Client: The target is a class I SAM-dependent methyltransferase: MTLLTETSLEPFIALLKAQGRHAVLDVCCGPGDDGLRFVQAGIHYTGVDPFDGNVRYAMARRLSVSVAEPSRLPFAANTFPAVWAVQSLEGLTADQAEDVMRELERVAEPGAPIAVVLP

The starting nanobody, numbered sequentially along its chain, is: QVQLVESGGGSVQAGGSLRLSCVASGDTFSIRLMGWFRQAPGKEREGVAALRTGGGRTYYADSVKGRFTVSLDNAKNTVYLQMNSLKPEDTALYYCAAAGRYIIIGGGGFSADYWGQGTQVTVSA

Predicted starting complex, target first:
């Protein structure tokens, strides 16, 4: 069960704008529904998802996305000024969730907001 | 339906120590993150320290790292903030805060769904 509601996504977008953060990484982006909203808000969007079908669907929507495991993100440390990862921990054990959290923190710039739904 | 009640604030000279306590009651099973914010007069509220209730991972603002320690006593539903080597710039109203499963870490603090009323900490030179 994810807690993706307009009270979560829209406040996060508002936070990014208030802090002058103009890019986001969406981890486990699915078919790209949140990505469309980020792009509509004028935020530079990068998404990843472990399932090729989701990525193909999101690419058809003209989103910049690629296939990746959330526990091994294909990005350098300190790359993203914001991370949206509200589906990245679903169904994971506590140890698996910690591995993903470590990767989210690694790719985020120092002080960048990271949004997740804890198991 | 979570209530947070802080205690332990007070006045201390620079270099001193204080320990803040925050007791949670109500639907505490739903809480996944607990921690502390502070607000000095004329400044924005800032996150100080937070702890995930599962696994105990901690988060600290750079300004307090190494001096403050957040901890949790699950049996008492109580989060603590041990403040050592206090400085006049630590003077602020300190708020206990808590969040459910959806959290934001970073961006000047952490997200919070529940707030206490605050406890004053004053550090004199």
């Amino acid at each position: 069960m994810t807690l993706l509601t307009e009270t979560s996504l829209e406040p996060f977008i508002a936070l990014l704008k208030a802090q002058g953060r103009h890019a986001v990484l969406d981890v486990c982006c699915g078919p790209g529904d949140d990505g469309l909203r980020f792009v509509q808000a004028g935020i530079h969007y990068t998404g990843v998802d472990p399932f090729d079908g989701n990525v193909r669907y999101a690419m058809a929507r003209r989103l910049s996305v690629s296939v990746a495991e959330p526990s091994r993100l294909p990005f350098a440390a300190n790359t993203f000024p914001a991370v949206w990862a509200v589906q990245s921990l679903e169904g994971l054990t506590a140890d698996q969730a910690e591995d993903v959290m470590r990767e989210l923190e690694r790719v985020a710039e120092p002080g960048a907001p990271i949004a997740v739904v804890l198991p | 339906q979570v209530q947070l009640v802080e205690s332990g604030g007070g006045s201390v000279q620079a270099g001193g120590s204080l320990r803040l306590s925050c007791v949670a009651s109500g639907d505490t099973f739903s809480i996944r993150l607990m921690g502390w914010f502070r607000q000095a007069p004329g400044k924005e509220r800032e996150g100080v320290a937070a702890l995930r209730t599962g696994g105990g991972r901690t988060y600290y603002a750079d300004s307090v790292k190494g001096r403050f320690t957040v901890s949790l006593d699950n049996a008492k539903n109580t989060v603590y903030l041990q403040m050592n080597s206090l400085k006049p710039e630590d003077t602020a109203l300190y708020y206990c805060a808590a969040a459910g499963r959806y959290i934001i870490i970073g961006g000047g603090g952490f997200s919070a769904d529940y707030w206490g009323q605050g406890t004053q900490v004053t550090v004199s030179a």

Consultant: The complexes are computer models, so every structure and binding outcome is predicted rather than measured.

Client: Give me a call on G54R/I104V in the binder: keep, cut, or indifferent?

Consultant: Keep; predicted binding improves. In CDR3, Val104 still rests against the target's Phe12, Pro113 and Ala115, though it no longer reaches Leu15 as isoleucine does. In CDR2, neither glycine nor arginine at 54 holds a lasting contact. The contacts don't explain the gain, and neither change can be credited alone. Both enter the baseline.

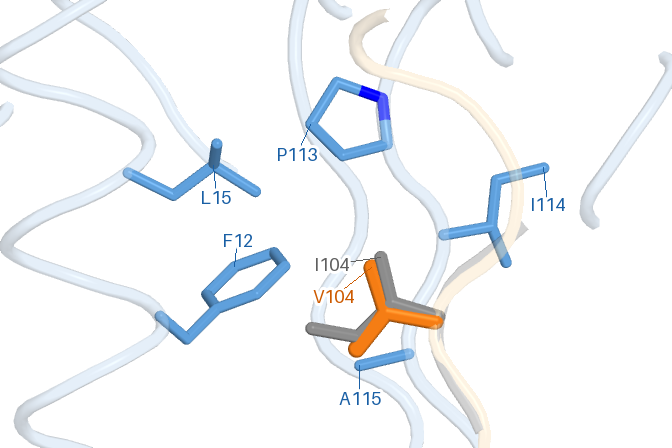
I104V beside target Phe12, Leu15, Pro113 and Ala115, with the old side chain gray, the new one orange and target residues blue. The close-ups each come from a single predicted structure, whose polar contacts are dashed; the text goes by what most predictions agree on, which may be fewer bonds.

Client: Tell me what Y59R/R101Y does to affinity for the target.

Consultant: Lowers it sharply, by prediction. In the baseline, CDR3's Arg101 lies against target Val117 and hydrogen-bonds to the Leu118 backbone through both its main chain and its side chain. CDR2's Tyr59 only grazes target Met101 and Glu105. The variant cannot be placed reliably, so its contacts are unknown. Losing the arginine side chain's bond is one possible cause. The baseline stays.

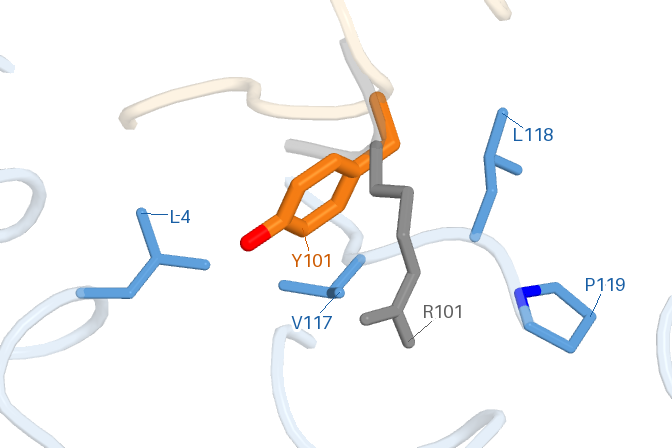
R101Y laid onto the earlier design's pose, near target Leu4, Val117, Leu118 and Pro119.

Client: Does R52H/R54L leave binding intact?

Consultant: No, it is predicted to impair binding. In CDR2, His52 keeps arginine's contact with target Leu118 but loses the salt bridge to Glu98, while the binder's new Leu54 merely brushes target Pro119. Histidine is shorter and mostly uncharged, so it is probably a poorer partner for glutamate. Binder Arg57 picks up a bridge to that same Glu98, apparently without making up the difference. Neither change is kept.

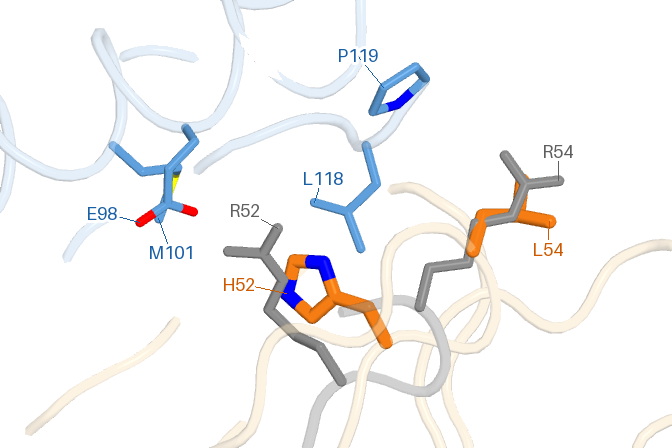
R52H/R54L with target Glu98, Met101, Leu118 and Pro119.

Client: Is the interaction with the target likely to be reinforced by Y59W/G106D?

Consultant: No, it is predicted to stay about as it is. Binder Trp59 gives up tyrosine's faint contacts. In CDR3, Asp106 skims the target's Gly111 to Pro113 loop much as glycine does, and also brushes Gln19. Elsewhere, binder Arg57 settles against target Glu98, but binder Tyr102 leaves target Leu4, and binder Gly107 loses its hydrogen bonds to target Gln19 and Gly111. Those losses seem minor or offset. The baseline stands.

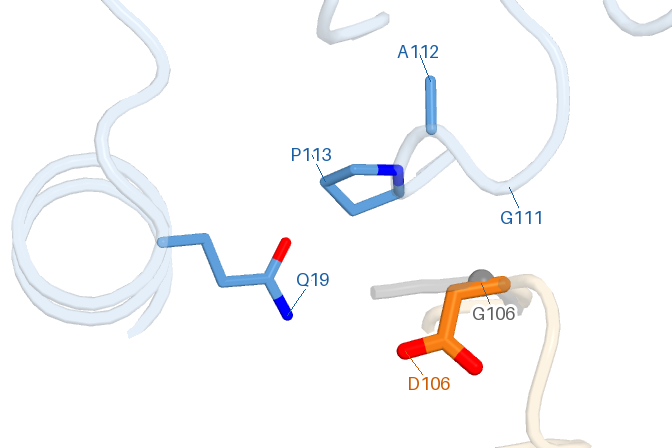
G106D with target Gln19, Gly111, Ala112 and Pro113.

Client: Give me a call on I105Y/G109S: keep, cut, or indifferent?

Consultant: Keep; modelled binding improves. CDR3's Ile105 offers just a main-chain hydrogen bond to target Ile114. Tyrosine preserves it, lies against the target's Met101, Glu105 and Ile114, and hydrogen-bonds to Glu105. A ring with a polar tip suits this partly greasy, partly acidic patch between helix and strand. Binder position 109 has no lasting contact either way, so tyrosine is the likelier contributor, though the trial doesn't isolate it. Among other shifts, binder Arg52 gains target Met101, while binder Tyr102 loses target Trp84 and Ala115. Both changes join the baseline.

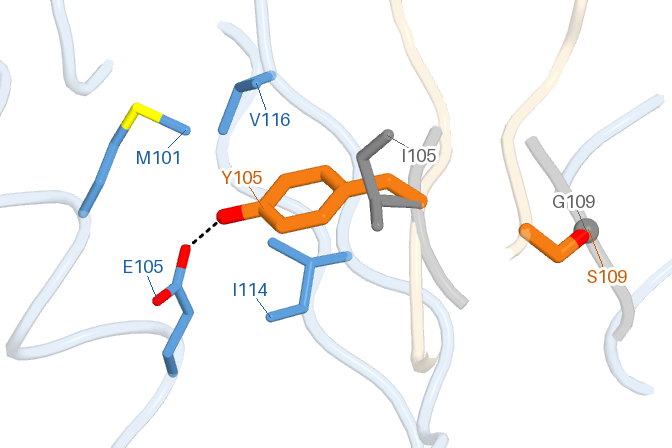
I105Y/G109S with target Met101, Glu105, Ile114 and Val116.

Client: Tell me what R52K/Y105N does to affinity.

Consultant: Lowers it greatly in the prediction. No dependable arrangement emerges, so I can only reason from the old contacts. Lysine keeps the charge at binder position 52 but may not reproduce arginine's geometry against target Glu98 and Met101. Asparagine at binder position 105 is probably too small to cover the tyrosine's patch. The pair is dropped.

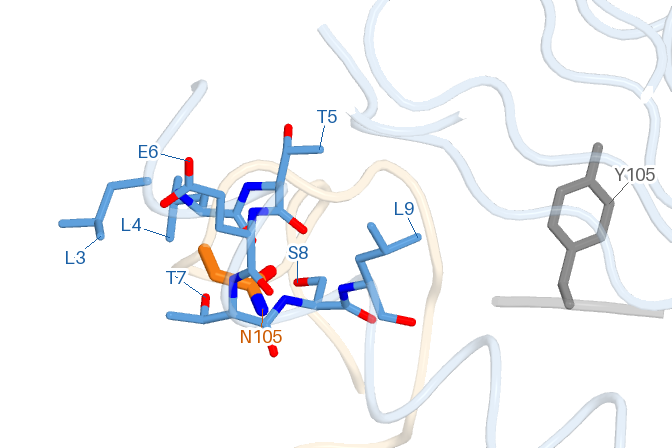
Y105N laid onto the earlier design's pose, with target residues Leu3 through Leu9.

Client: Does Y102F/V104I leave binding intact?

Consultant: Yes, predicted binding is essentially untouched. In CDR3, Phe102 keeps the target's Ser8 and Val86 and trades Val117 for Trp84 and Ala115. Binder Ile104 regains target Leu15. This suggests that the ring matters more than the hydroxyl at 102, and that either branched side chain fits at 104. With no clear gain, the baseline keeps Tyr102 and Val104.

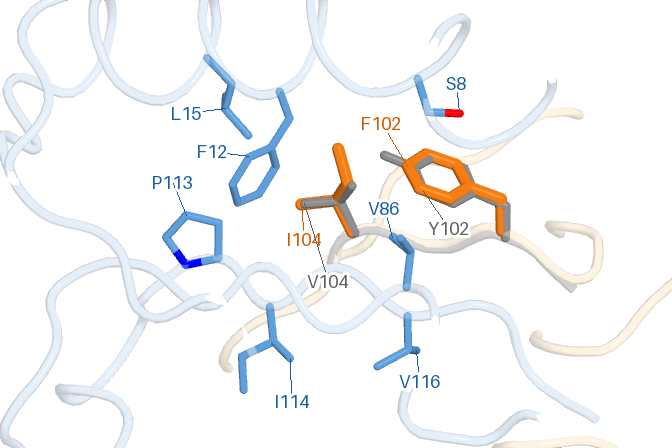
Y102F/V104I with target Ser8, Phe12, Leu15, Val86 and Pro113.

Client: Is the interaction likely to be reinforced by R57Y/Y105I?

Consultant: No, it is expected to be badly undermined. CDR2's Arg57 forms salt bridges with target Glu98 and Glu105, despite lying near the target's positive Arg102; tyrosine only grazes those acids. Binder Ile105 still holds target Ile114 but loses Met101 and Glu105. Binder Tyr59, which in this baseline hydrogen-bonds to target Glu105, lets go too. Both changes plausibly loosen the hold on this helix, and neither is kept.

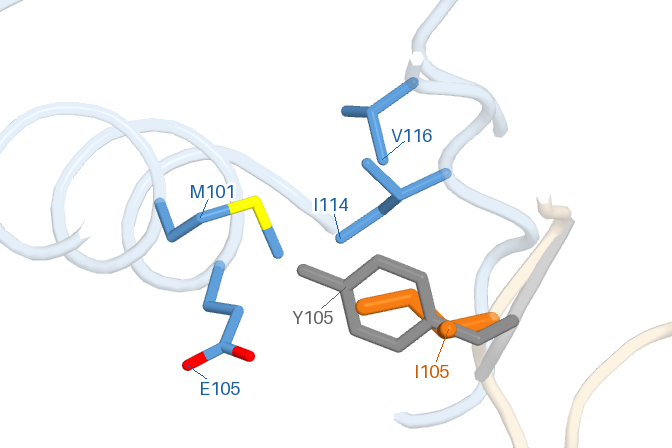
Y105I with target Met101, Glu105, Ile114 and Val116.

Client: Your call on R32N/Y105I: keep, cut, or indifferent?

Consultant: Cut; computed binding is far worse. CDR1's Arg32 rests on target Leu118 and hydrogen-bonds to the Pro119 backbone. Asparagine keeps the first contact but loses the bond, presumably for lack of reach. Binder Ile105 retains only its main-chain bond to target Ile114. Binder Gly107 recovers its bonds to target Gln19 and Gly111, which doesn't rescue the design.

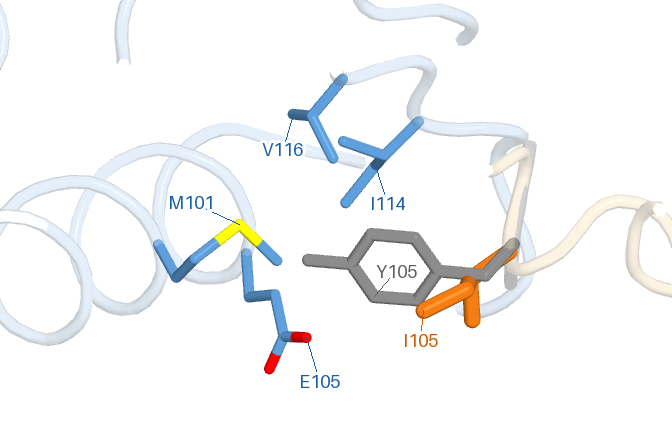
Y105I beside the target's Met101, Glu105, Ile114 and Val116.

Client: What does R32V/Y105I do to affinity?

Consultant: Lowers predicted affinity steeply, so the baseline holds. Binder Val32 also touches target Leu118 without bonding to Pro119, as its side chain has no hydrogen-bond donor. Binder Ile105 again lacks the ring's contacts. Y105I fares poorly alongside three different changes, which points to the tyrosine's value, though each companion change removes contacts of its own.

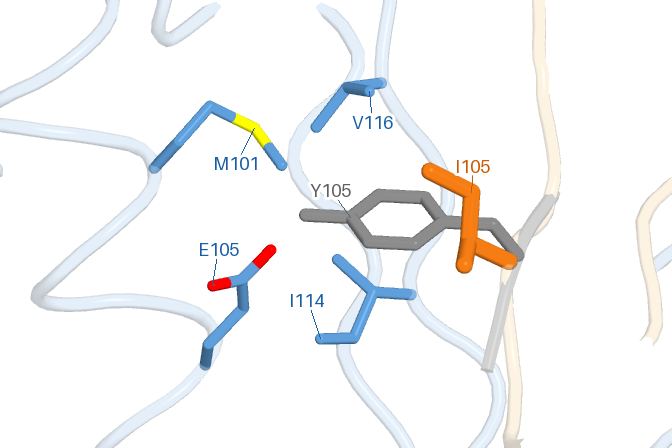
Y105I among target residues Met101, Glu105, Ile114 and Val116.

Client: Does Y105R/G106V leave binding intact?

Consultant: No, it severely impairs modelled binding. Binder Arg105 keeps the main-chain bond and forms a salt bridge with target Glu105, but the ring's packing disappears, and binder Tyr59 loses its hold on that glutamate. Binder Val106 adds contact with target Pro113. A matching charge may be no substitute for aromatic packing here, or valine may restrict a backbone that needs glycine's freedom. Both are discarded.

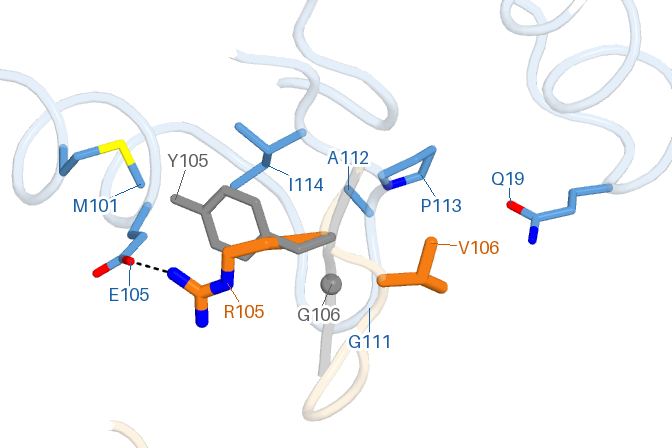
Y105R/G106V with target Met101, Glu105, Pro113 and Ile114.

Client: Is R32I/G106M likely to reinforce the interaction?

Consultant: No, the prediction has it heavily undermined. Binder Ile32 stays on target Leu118 but loses the Pro119 bond. Binder Met106 leans on target Pro113, where glycine only skims the loop, and binder Arg52 loses target Glu98 and Met101. The binder still has Tyr105, so Arg32, Gly106 or both appear to matter in their own right. The baseline is unchanged.

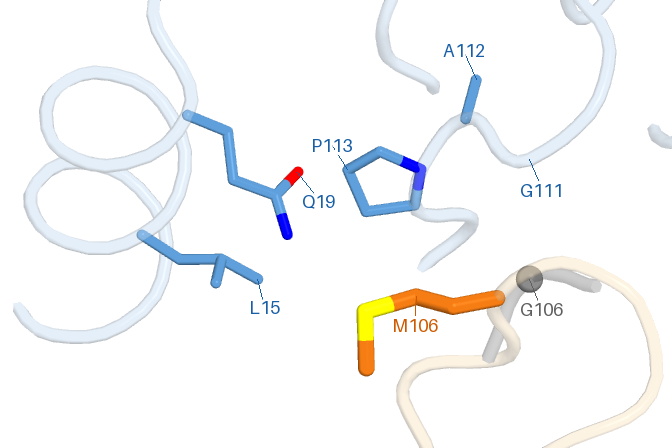
G106M with target Leu15, Gln19, Gly111, Ala112 and Pro113.

Client: Give me a call on R101I/Y102R: keep, cut, or indifferent?

Consultant: Cut; predicted binding worsens greatly. The variant's placement is too uncertain to read contacts from. Isoleucine cannot make binder Arg101's side-chain bond to target Leu118, and arginine at binder position 102 would bring a charge to the largely nonpolar spot formed by target Ser8, Val86 and Val117. Either could be responsible.

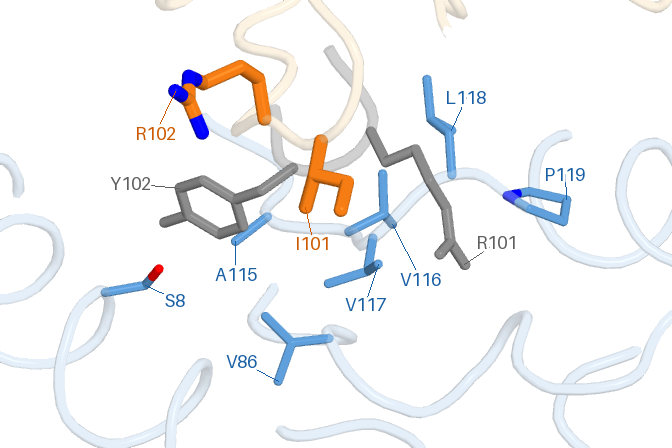
R101I/Y102R with target Ser8, Val86, Val117 and Leu118.

Client: Tell me what R54Y/I103V does to affinity for the target.

Consultant: Raises it a great deal, by prediction. Binder Arg54 only brushes target Pro119, whereas tyrosine sits against the target's helical Ala94 and hydrogen-bonds to Asp95. In CDR3, Val103 keeps the main-chain bond to target Val116 and the contact with Leu118, giving up isoleucine's packing against Val116. Binder Arg57 loses its bridge to target Glu98. The tyrosine's new foothold is the most visible explanation, though valine may contribute. Both changes go into the baseline.

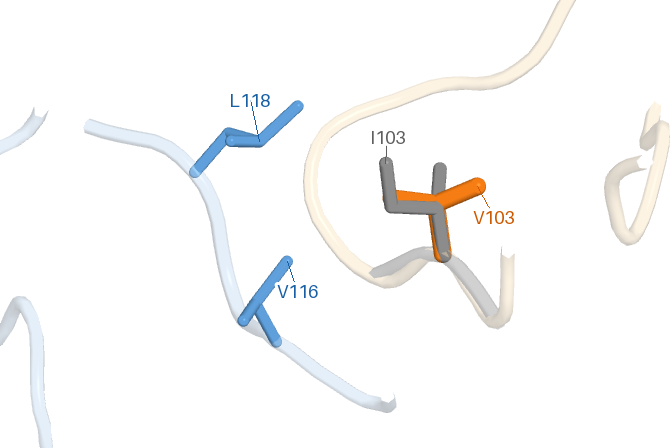
I103V with target Val116 and Leu118.

Client: Does R101D/V103L leave binding intact?

Consultant: No, computed binding is greatly impaired. Binder Asp101 loses the hydrogen bonds to target Leu118 and only grazes it, along with Leu3 and Val117. Binder Leu103 loses the main-chain bond to target Val116, and binder Val104 slips off target Pro113. CDR3 seems to peel away from the target's strand. Aspartate cannot donate a bond as arginine does, and leucine favors a strand shape less than valine, so both may play a part. Neither is kept.

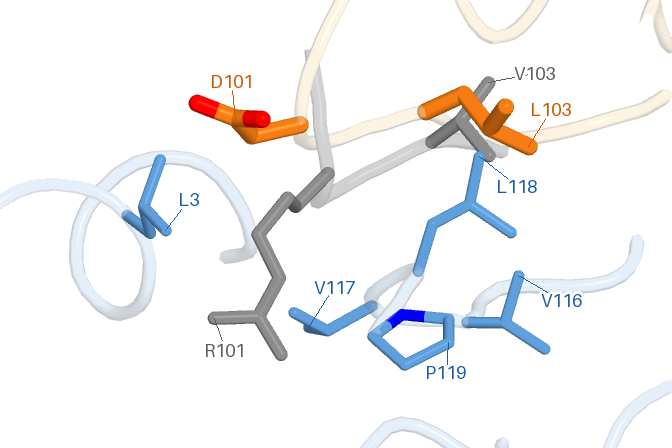
R101D/V103L with target Leu3, Val116, Val117 and Leu118.

Client: Which design comes out best overall?

Consultant: The one carrying G54Y/I103V/I104V/I105Y/G109S relative to the start. It is predicted to bind far better than the starting nanobody, and its interface is modelled with confidence: QVQLVESGGGSVQAGGSLRLSCVASGDTFSIRLMGWFRQAPGKEREGVAALRTYGGRTYYADSVKGRFTVSLDNAKNTVYLQMNSLKPEDTALYYCAAAGRYVVYGGGSFSADYWGQGTQVTVSA

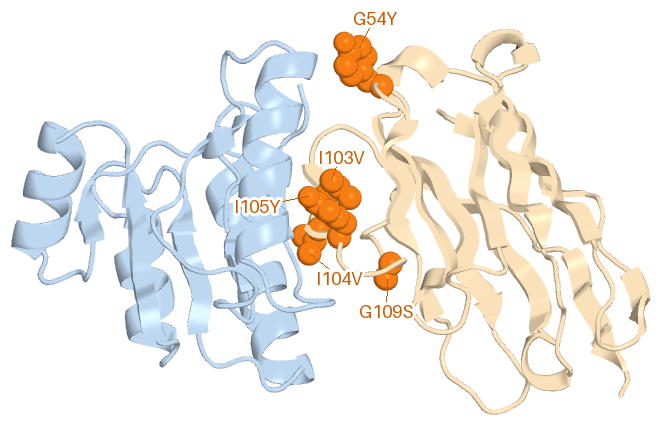
The whole final complex, with the target pale blue, the binder pale orange and the side chains that differ from the start as orange spheres.

Client: What does this target want from a binder?

Consultant: The predictions favor a CDR3 that runs along the target's strand, with binder positions 101, 103 and 105 bonding main chain to main chain with target Leu118, Val116 and Ile114. On the binder, that goes with arginine at 101, an aromatic ring at 102, valine or possibly isoleucine at 103, either of those at 104, and tyrosine at 105.

They also favor a CDR2 that meets the target's acidic helix: binder Arg52 pairs with target Glu98, binder Arg57 and Tyr59 with target Glu105, and binder Tyr54 with target Ala94 and Asp95. In CDR1, Arg32 supplies a long hydrogen-bond donor for the target's Pro119 backbone.

On the binder, the predictions argue against shortening Arg32, replacing the arginines at 52, 57 or 101, putting a charge at 102, giving up Tyr105, or adding hydrophobic bulk at 106. Every trial pairs two changes, so each preference for a single position remains an inference.